Interviewer: The target is an anti-anti-sigma factor from Actinoplanes lutulentus: MSSDIFLGGTPLTVEIRRDTPSSSTVIALIGEVDRDSCSKVLQSVGQVLRDGNVPLRIRMDLAEVTFLDSAGIRTLLHCRRDATRTGCEFGIDPAHENVYQVIEISGLVEVFKLPPRA

The starting design is a 92-residue minibinder: DDELERFLRYIRRNGGSAEEYQRRFEEASRGGDSRIARELRRRVIDELGDDPELARELLRANGASSAEELARRNFRLFRLFVNPFERRLRRQ

Predicted structure:
């Protein structure tokens, strides 16, 4: 990530791992998901869905996401909607404590198939 | 408002670790409408009004019929809007 260009940005790293035998893709996010970084999430999920071999499920690994706000929630809902339109299941597992709290507060635990806390 | 701004910055930095602070704030506000609690609820309603797509999704997910009802039922909802609230404060 470059710091020589600034219009307001929060660093976010996205890692994508495909598991072809299970037809699943894990998209791991590291950092903060907010207005400044959420487009990277949308682009990454979109890339997976546009690939010629769309997976049966996308699992968002948010264990290293330390902050999530309304822009992030809106983006994840958009991603879920896009995945559902292609027949791809979409869920979050695992989630950092902060993310779990925001999703729970939003009433979206079942929507994102968030597992029970350990 | 320095107190509100300080509270929002703390929540922004400390998310999950700020839950005790939030619980204590809610306990102090219980039964009455503290100025900060009323302001946060009003701002949640405003933010939902400014984002109708998100508002529809949240209303559906929570079985609420209006942003006012949702904000009244769930004081903690302000957690979603910490960044927008900070941006509004900075513009003032």
């Amino acid at each position: 990530m470059s710091s020589d260009i600034f219009l307001g940005g929060t660093p976010l790293t996205v890692e994508i791992r495909r598991d072809t035998p299970s037809s699943s893709t894990v998209i791991a996010l590291i950092g903060e998901v907010d207005r400044d970084s959420c487009s990277k999430v949308l682009q990454s999920v979109g890339q997976v869905l546009r690939d010629g071999n769309v997976p049966l499920r996308i699992r968002m690994d948010l264990a290293e996401v330390t902050f999530l706000d309304s822009a992030g929630i809106r983006t994840l809902l958009h991603c879920r909607r896009d995945a559902t339109r292609t027949g791809c299941e979409f869920g979050i597992d695992p989630a950092h404590e902060n993310v779990y709290q925001v999703i729970e507060i939003s009433g979206l635990v079942e929507v994102f198939k968030l597992p029970p806390r350990a | 408002d320095d107190e509100l701004e300080r509270f929002l910055r703390y929540i922004r930095r400390n998310g999950g670790s700020a839950e005790e602070y939030q619980r204590r704030f809610e306990e102090a506000s219980r039964g009455g409408d503290s100025r900060i609690a009323r302001e946060l609820r009003r701002r949640v309603i405003d933010e939902l009004g400014d984002d109708p797509e998100l508002a529809r999704e949240l209303l559906r997910a929570n079985g609420a019929s209006s942003a006012e009802e949702l904000a009244r039922r769930n004081f903690r909802l302000f957690r979603l809007f910490v960044n927008p609230f900070e941006r509004r404060l900075r513009r003032q």

How does it sit?

Designer: Mainly through helices 4 and 6. Helix 4 offers acids to the target's Arg74 and Arg81, while helix 6 lies against its Phe67, Ser70 and Ile105. All structures and outcomes here are computed predictions about the interface, not measurements.

Interviewer: The first variant has alanine in place of Glu20, isoleucine in place of Leu40 and glutamine in place of Asn83. Only Asn83 has steady contacts, with the target's Phe67 and Asp69.

Designer: Predicted affinity is higher, and this becomes the template, the design that later swaps build on. The pose shifts, and Gln83 packs against both residues, giving up the hydrogen bond to Asp69. Its extra reach may help, though no swap is isolated.

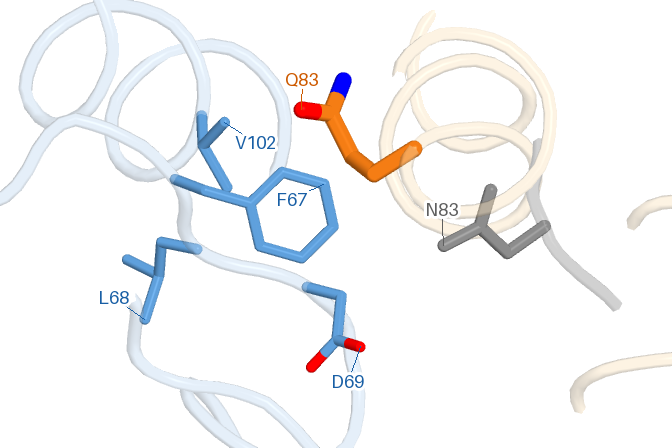
Glutamine in place of Asn83 near Phe67 and Asp69, with the old side chain gray, the new orange and target residues blue. Throughout, dashed lines are the polar contacts of just the one model drawn; only those that persist from model to model count as bonds in the text.

Interviewer: What about tryptophan in place of Leu54, glutamine in place of Asn74 and phenylalanine in place of Arg87? Leu54 meets the target's Arg74, Asn74 its Ile105 backbone, and Arg87 its Glu32, Asp34 and Phe67.

Designer: Predicted binding is greatly reduced, with no reliable placement. Phenylalanine cannot keep the salt bridges, and tryptophan may be too bulky.

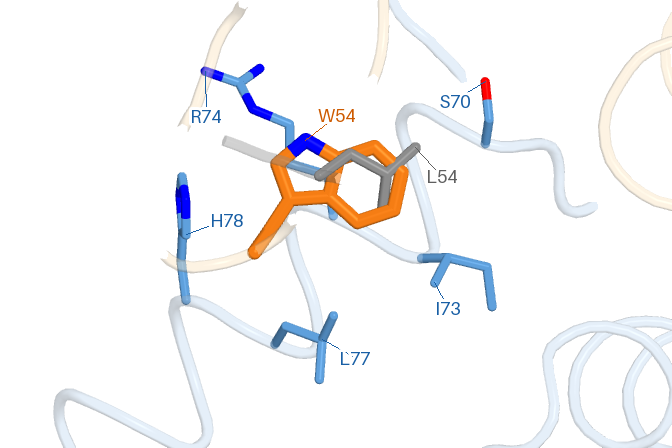
Tryptophan in place of Leu54, near the target's Ser70, Ile73 and Arg74.

Interviewer: Next come tyrosine in place of Glu53, serine in place of Leu80 and asparagine in place of Arg91. The originals contact the target's Arg81, its Asp69 and Ser70, and its Glu32, respectively.

Designer: Predicted affinity is much lower. Tyr53 lies against the target's Leu77, His78 and Arg81, Ser80 makes only a backbone hydrogen bond to Ser70, and Asn91 loses contact. The new packing probably cannot repay the lost salt bridges and leucine.

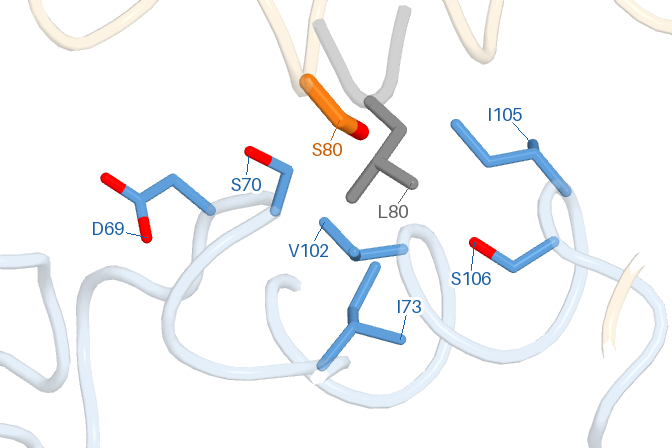
Serine in place of Leu80, near the target's Ser70, Ile73 and Val102.

Interviewer: And glutamate in place of Gln22, aspartate in place of Glu57 and isoleucine in place of Leu77? Gln22 has no steady partner, Glu57 meets the target's Leu77 and Arg81, and the binder's Leu77 touches its Ser106.

Designer: Predicted binding is essentially unchanged, so the template stays. Asp57 and Ile77 keep the same partners, suggesting that similar chemistry suffices at both.

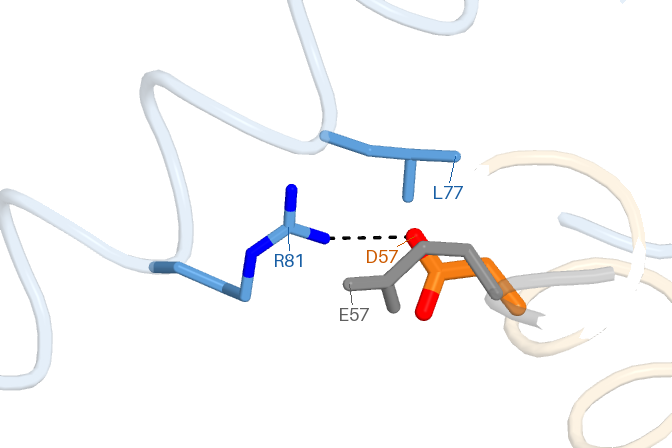
Aspartate in place of Glu57, beside the target's Leu77 and Arg81.

Interviewer: Take lysine in place of Asp51, tyrosine in place of Leu54 and glutamate in place of Arg87. Asp51 and Leu54 meet the target's Arg74, and Arg87 pairs with its Glu32 and Asp34.

Designer: The result is far lower predicted affinity and no dependable pose. Both charge reversals would face like charges on the target, so repulsion is plausible.

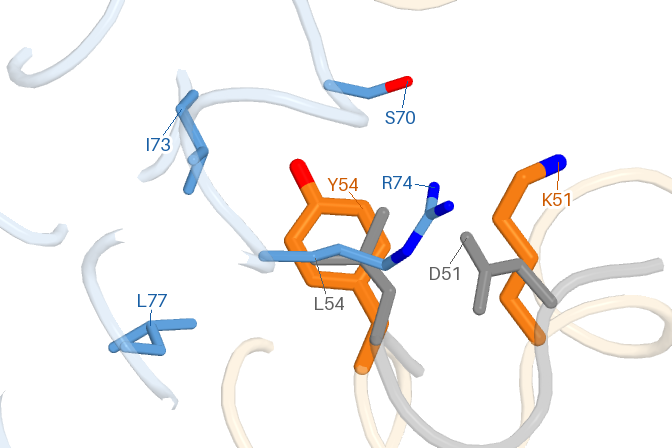
Tyrosine in place of Leu54 and lysine in place of Asp51, near the target's Arg74.

Interviewer: How about glutamine in place of Arg79, tyrosine in place of Leu80 and valine in place of Gln83? On the target, Arg79 touches Ile105, Leu80 touches Asp69 and Ser70, and Gln83 touches Phe67 and Asp69.

Designer: Predicted binding is sharply reduced, and the binder finds no convincing position. Tyrosine may crowd the surface while valine falls short of it.

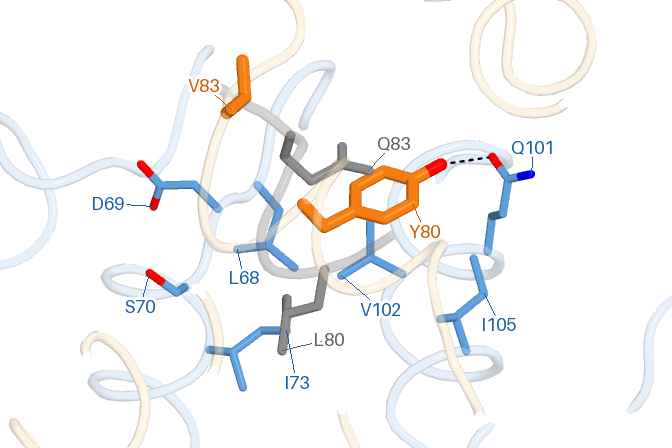
Tyrosine in place of Leu80 and valine in place of Gln83, near the target's Asp69, Ser70 and Val102.

Interviewer: Then glutamine in place of Asn74, lysine in place of Arg79 and methionine in place of Leu80? Asn74 and Arg79 contact the target's Ile105, and Leu80 its Asp69 and Ser70.

Designer: Predicted affinity is lower. Met80 reaches the target's Ser70, Ile73 and Val102, but Gln74 and Lys79 only graze Ile105. Losing Asn74's backbone hydrogen bond may be part of the cost.

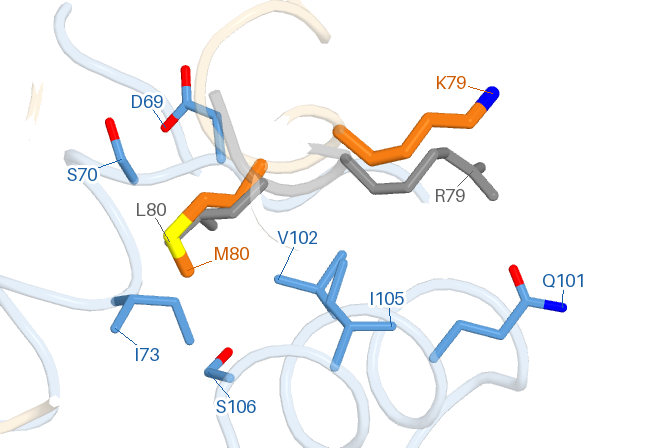
Methionine in place of Leu80 and lysine in place of Arg79, near the target's Ile73, Val102 and Ile105.

Interviewer: Consider aspartate in place of Glu26, arginine in place of Asp50 and isoleucine in place of Leu77. Only the last position has a steady partner, the target's Ser106.

Designer: Predicted binding is improved, and all these swaps enter the template. Ile77 still meets Ser106, and the binder's Gln83 now reaches the target's Val102. Isoleucine appeared earlier without a net gain, and the contacts leave the cause unclear.

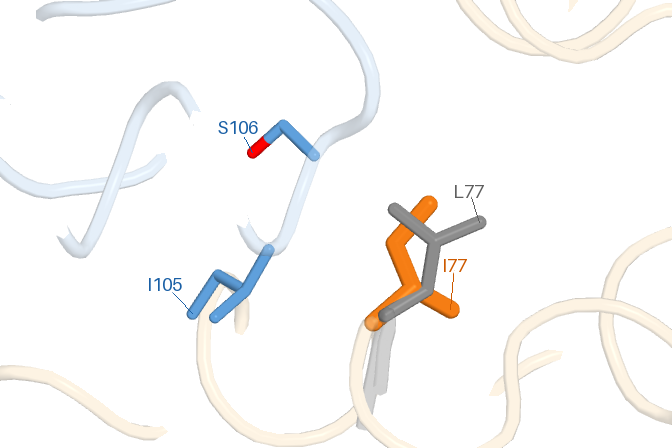
Isoleucine in place of Leu77, beside the target's Ile105 and Ser106.

Interviewer: What of phenylalanine in place of Gln22, valine in place of Ile45 and arginine in place of Gly49? None steadily touches the target.

Designer: This variant has lower predicted affinity. The new residues make no steady contact either, so the interface offers no explanation.

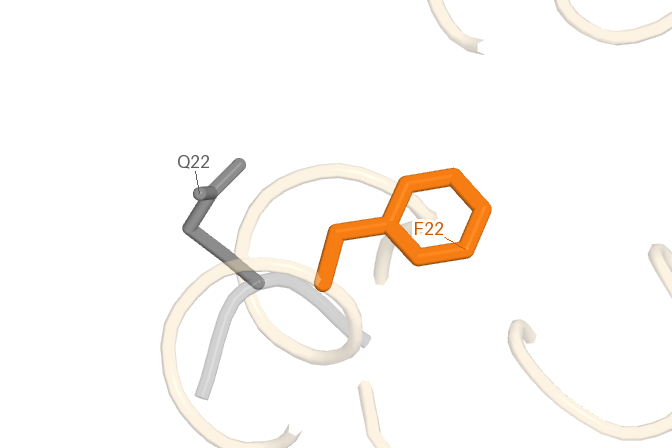
Phenylalanine in place of Gln22, with no target residue close enough to draw.

Interviewer: Suppose phenylalanine in place of Gln22 and valine in place of Ile45 come with proline in place of Ser34, also without a target partner.

Designer: Predicted binding is again reduced. The binder's Pro84 gains the target's Asp69, while Gln83 loses its Val102. The shared swaps may act indirectly, through the binder's fold.

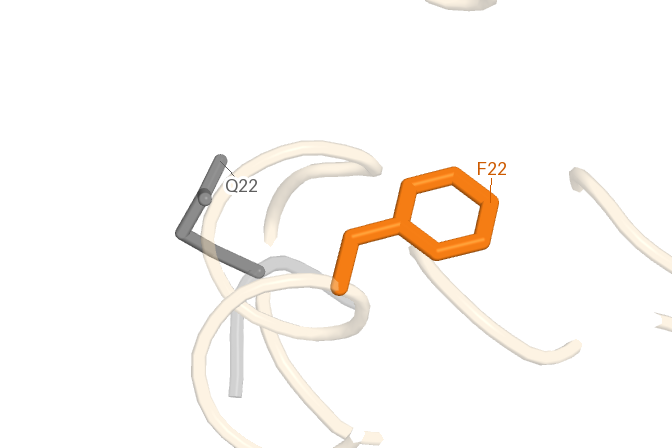
Phenylalanine in place of Gln22, with no target residue nearby.

Interviewer: Now proline in place of Ala61, asparagine in place of Ile77 and glutamate in place of Phe81. Ala61 brushes the target's Gly107, Leu108 and Val111, Ile77 meets its Ser106, and Phe81 its Ser70.

Designer: Predicted affinity is far lower, with no trustworthy pose. Proline could distort helix 4, and the polar replacements remove hydrophobic packing.

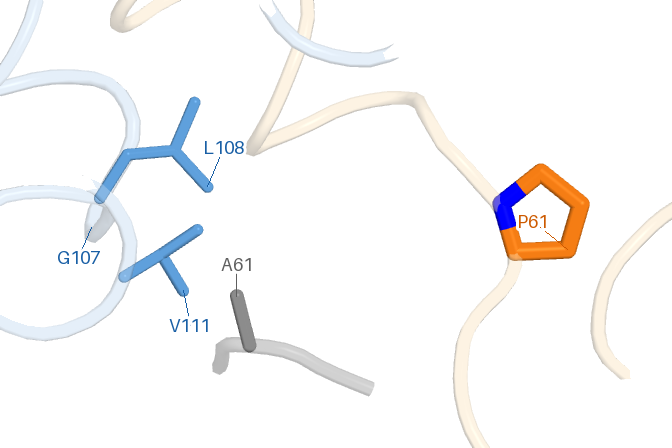
Proline in place of Ala61, near the target's Gly107, Leu108 and Val111.

Interviewer: And glutamine in place of Glu53, tyrosine in place of Phe81 and asparagine in place of Arg87? Glu53 pairs with the target's Arg74 and Arg81, Phe81 touches its Ser70, and Arg87 its Glu32 and Phe67.

Designer: Here predicted binding is strongly reduced. Tyr81 keeps its contact, but Gln53 hardly reaches Arg81, and Asn87, still against Phe67, offers Glu32 only a hydrogen bond. Neutral amides seem poor substitutes for these charges.

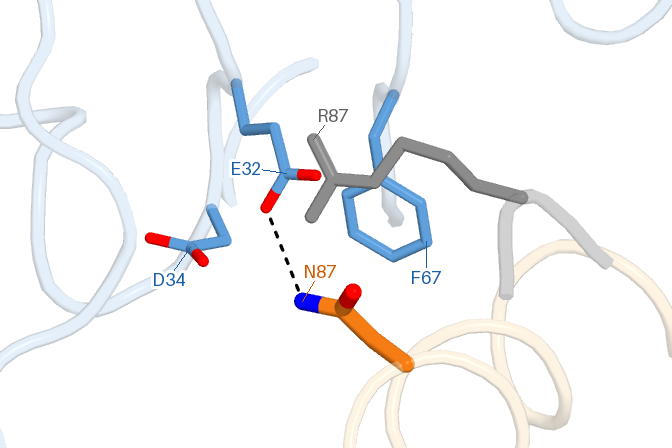
Asparagine in place of Arg87, near the target's Glu32, Asp34 and Phe67.

Interviewer: What about arginine in place of Glu57, valine in place of Leu80 and isoleucine in place of Arg87? Glu57 contacts the target's Leu77 and Arg81, Leu80 its Ser70 and Ile73, and Arg87 its Glu32 and Phe67.

Designer: No reliable complex emerges, and predicted affinity is much lower. Arg57 would face another arginine, valine has less reach, and isoleucine cannot pair with an acid.

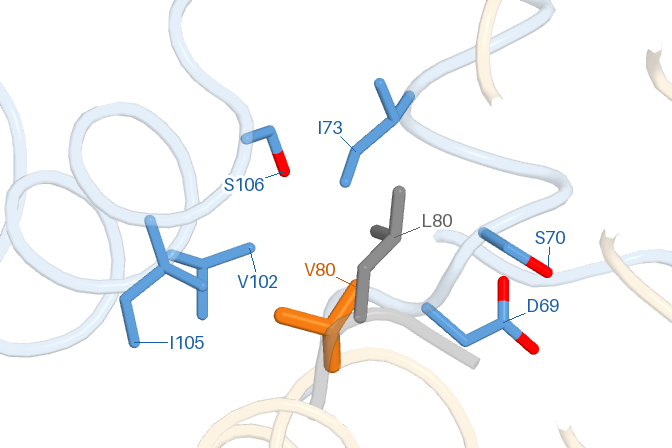
Valine in place of Leu80, near the target's Ser70, Ile73 and Val102.

Interviewer: Take alanine in place of Leu54, asparagine in place of Pro84 and tryptophan in place of Arg87. Leu54 rests on the target's Arg74, the others on its Phe67, and Arg87 also pairs with its Glu32.

Designer: Predicted binding is heavily reduced, leaving the pose uncertain. Alanine likely gives up packing, and tryptophan lacks the charge for Glu32.

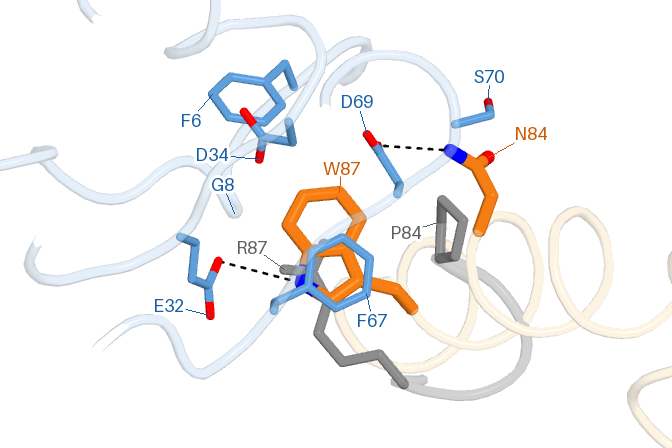
Tryptophan in place of Arg87 and asparagine in place of Pro84, near the target's Glu32 and Phe67.

Interviewer: How about aspartate in place of Asn62, proline in place of Arg76 and glutamate in place of Ile77? Asn62 hydrogen-bonds to the target's Ser106 backbone, Arg76 touches its Ile105, and Ile77 its Ser106.

Designer: Much lower affinity is predicted, without a credible pose. Aspartate cannot donate a hydrogen bond, proline may disturb helix 6, and glutamate could bury a charge.

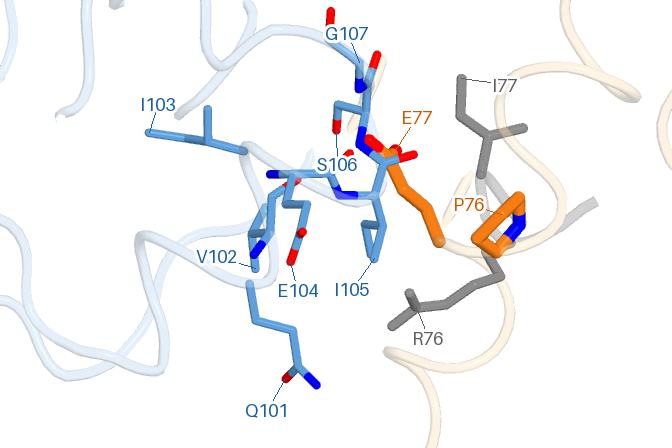
Glutamate in place of Ile77 and proline in place of Arg76, near the target's Ile105 and Ser106.

Interviewer: And glutamate in place of Ala20, aspartate in place of Arg50 and asparagine in place of Gln83, all starting residues? Only Gln83 has steady partners, the target's Phe67, Asp69 and Val102.

Designer: Predicted binding is greatly reduced. Asn83 merely skims Phe67, and the binder's Leu80 loses the target's Ile73. That supports a role for glutamine's length, though the other reversions may contribute.

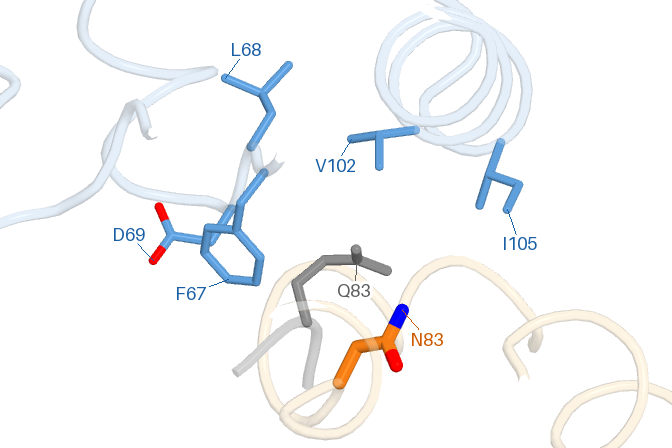
Asparagine in place of Gln83, near the target's Phe67, Asp69 and Val102.

Interviewer: Which design comes out best?

Designer: The template carrying Ala20, Asp26, Ile40, Arg50, Ile77 and Gln83, with far higher predicted affinity than the start: DDELERFLRYIRRNGGSAEAYQRRFDEASRGGDSRIAREIRRRVIDELGRDPELARELLRANGASSAEELARRNFRIFRLFVQPFERRLRRQ

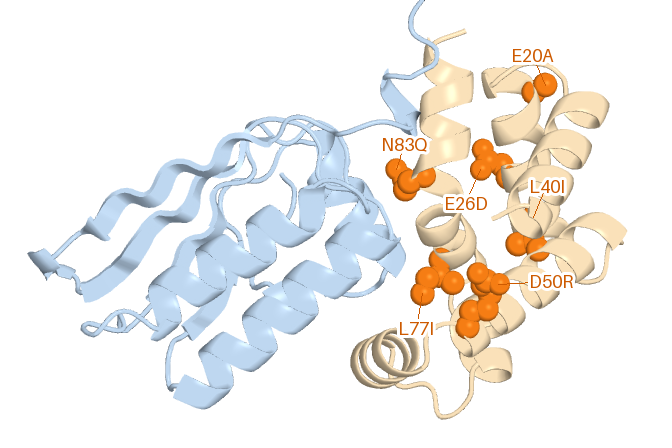
The final complex, with the target pale blue, the binder pale orange and changed side chains as orange spheres.

Interviewer: What does this target want from a binder?

Designer: The predictions favor matched charges around a packed center, though every swap came with others. Binder positions 51, 53 and 57 suit acids facing the target's Arg74 and Arg81, and positions 87 and 91 suit arginines facing its Glu32. Between them, the favored binder residues are leucine at 54 and 80, leucine or isoleucine at 77, phenylalanine at 81, and glutamine at 83 reaching toward the target's Phe67 and Val102. Asparagines at 62 and 74 hydrogen-bond to the target's backbone. The predictions argue against neutralizing or reversing those charges, resizing the leucines at 54 and 80, making position 77 polar, or adding prolines to the contact helices.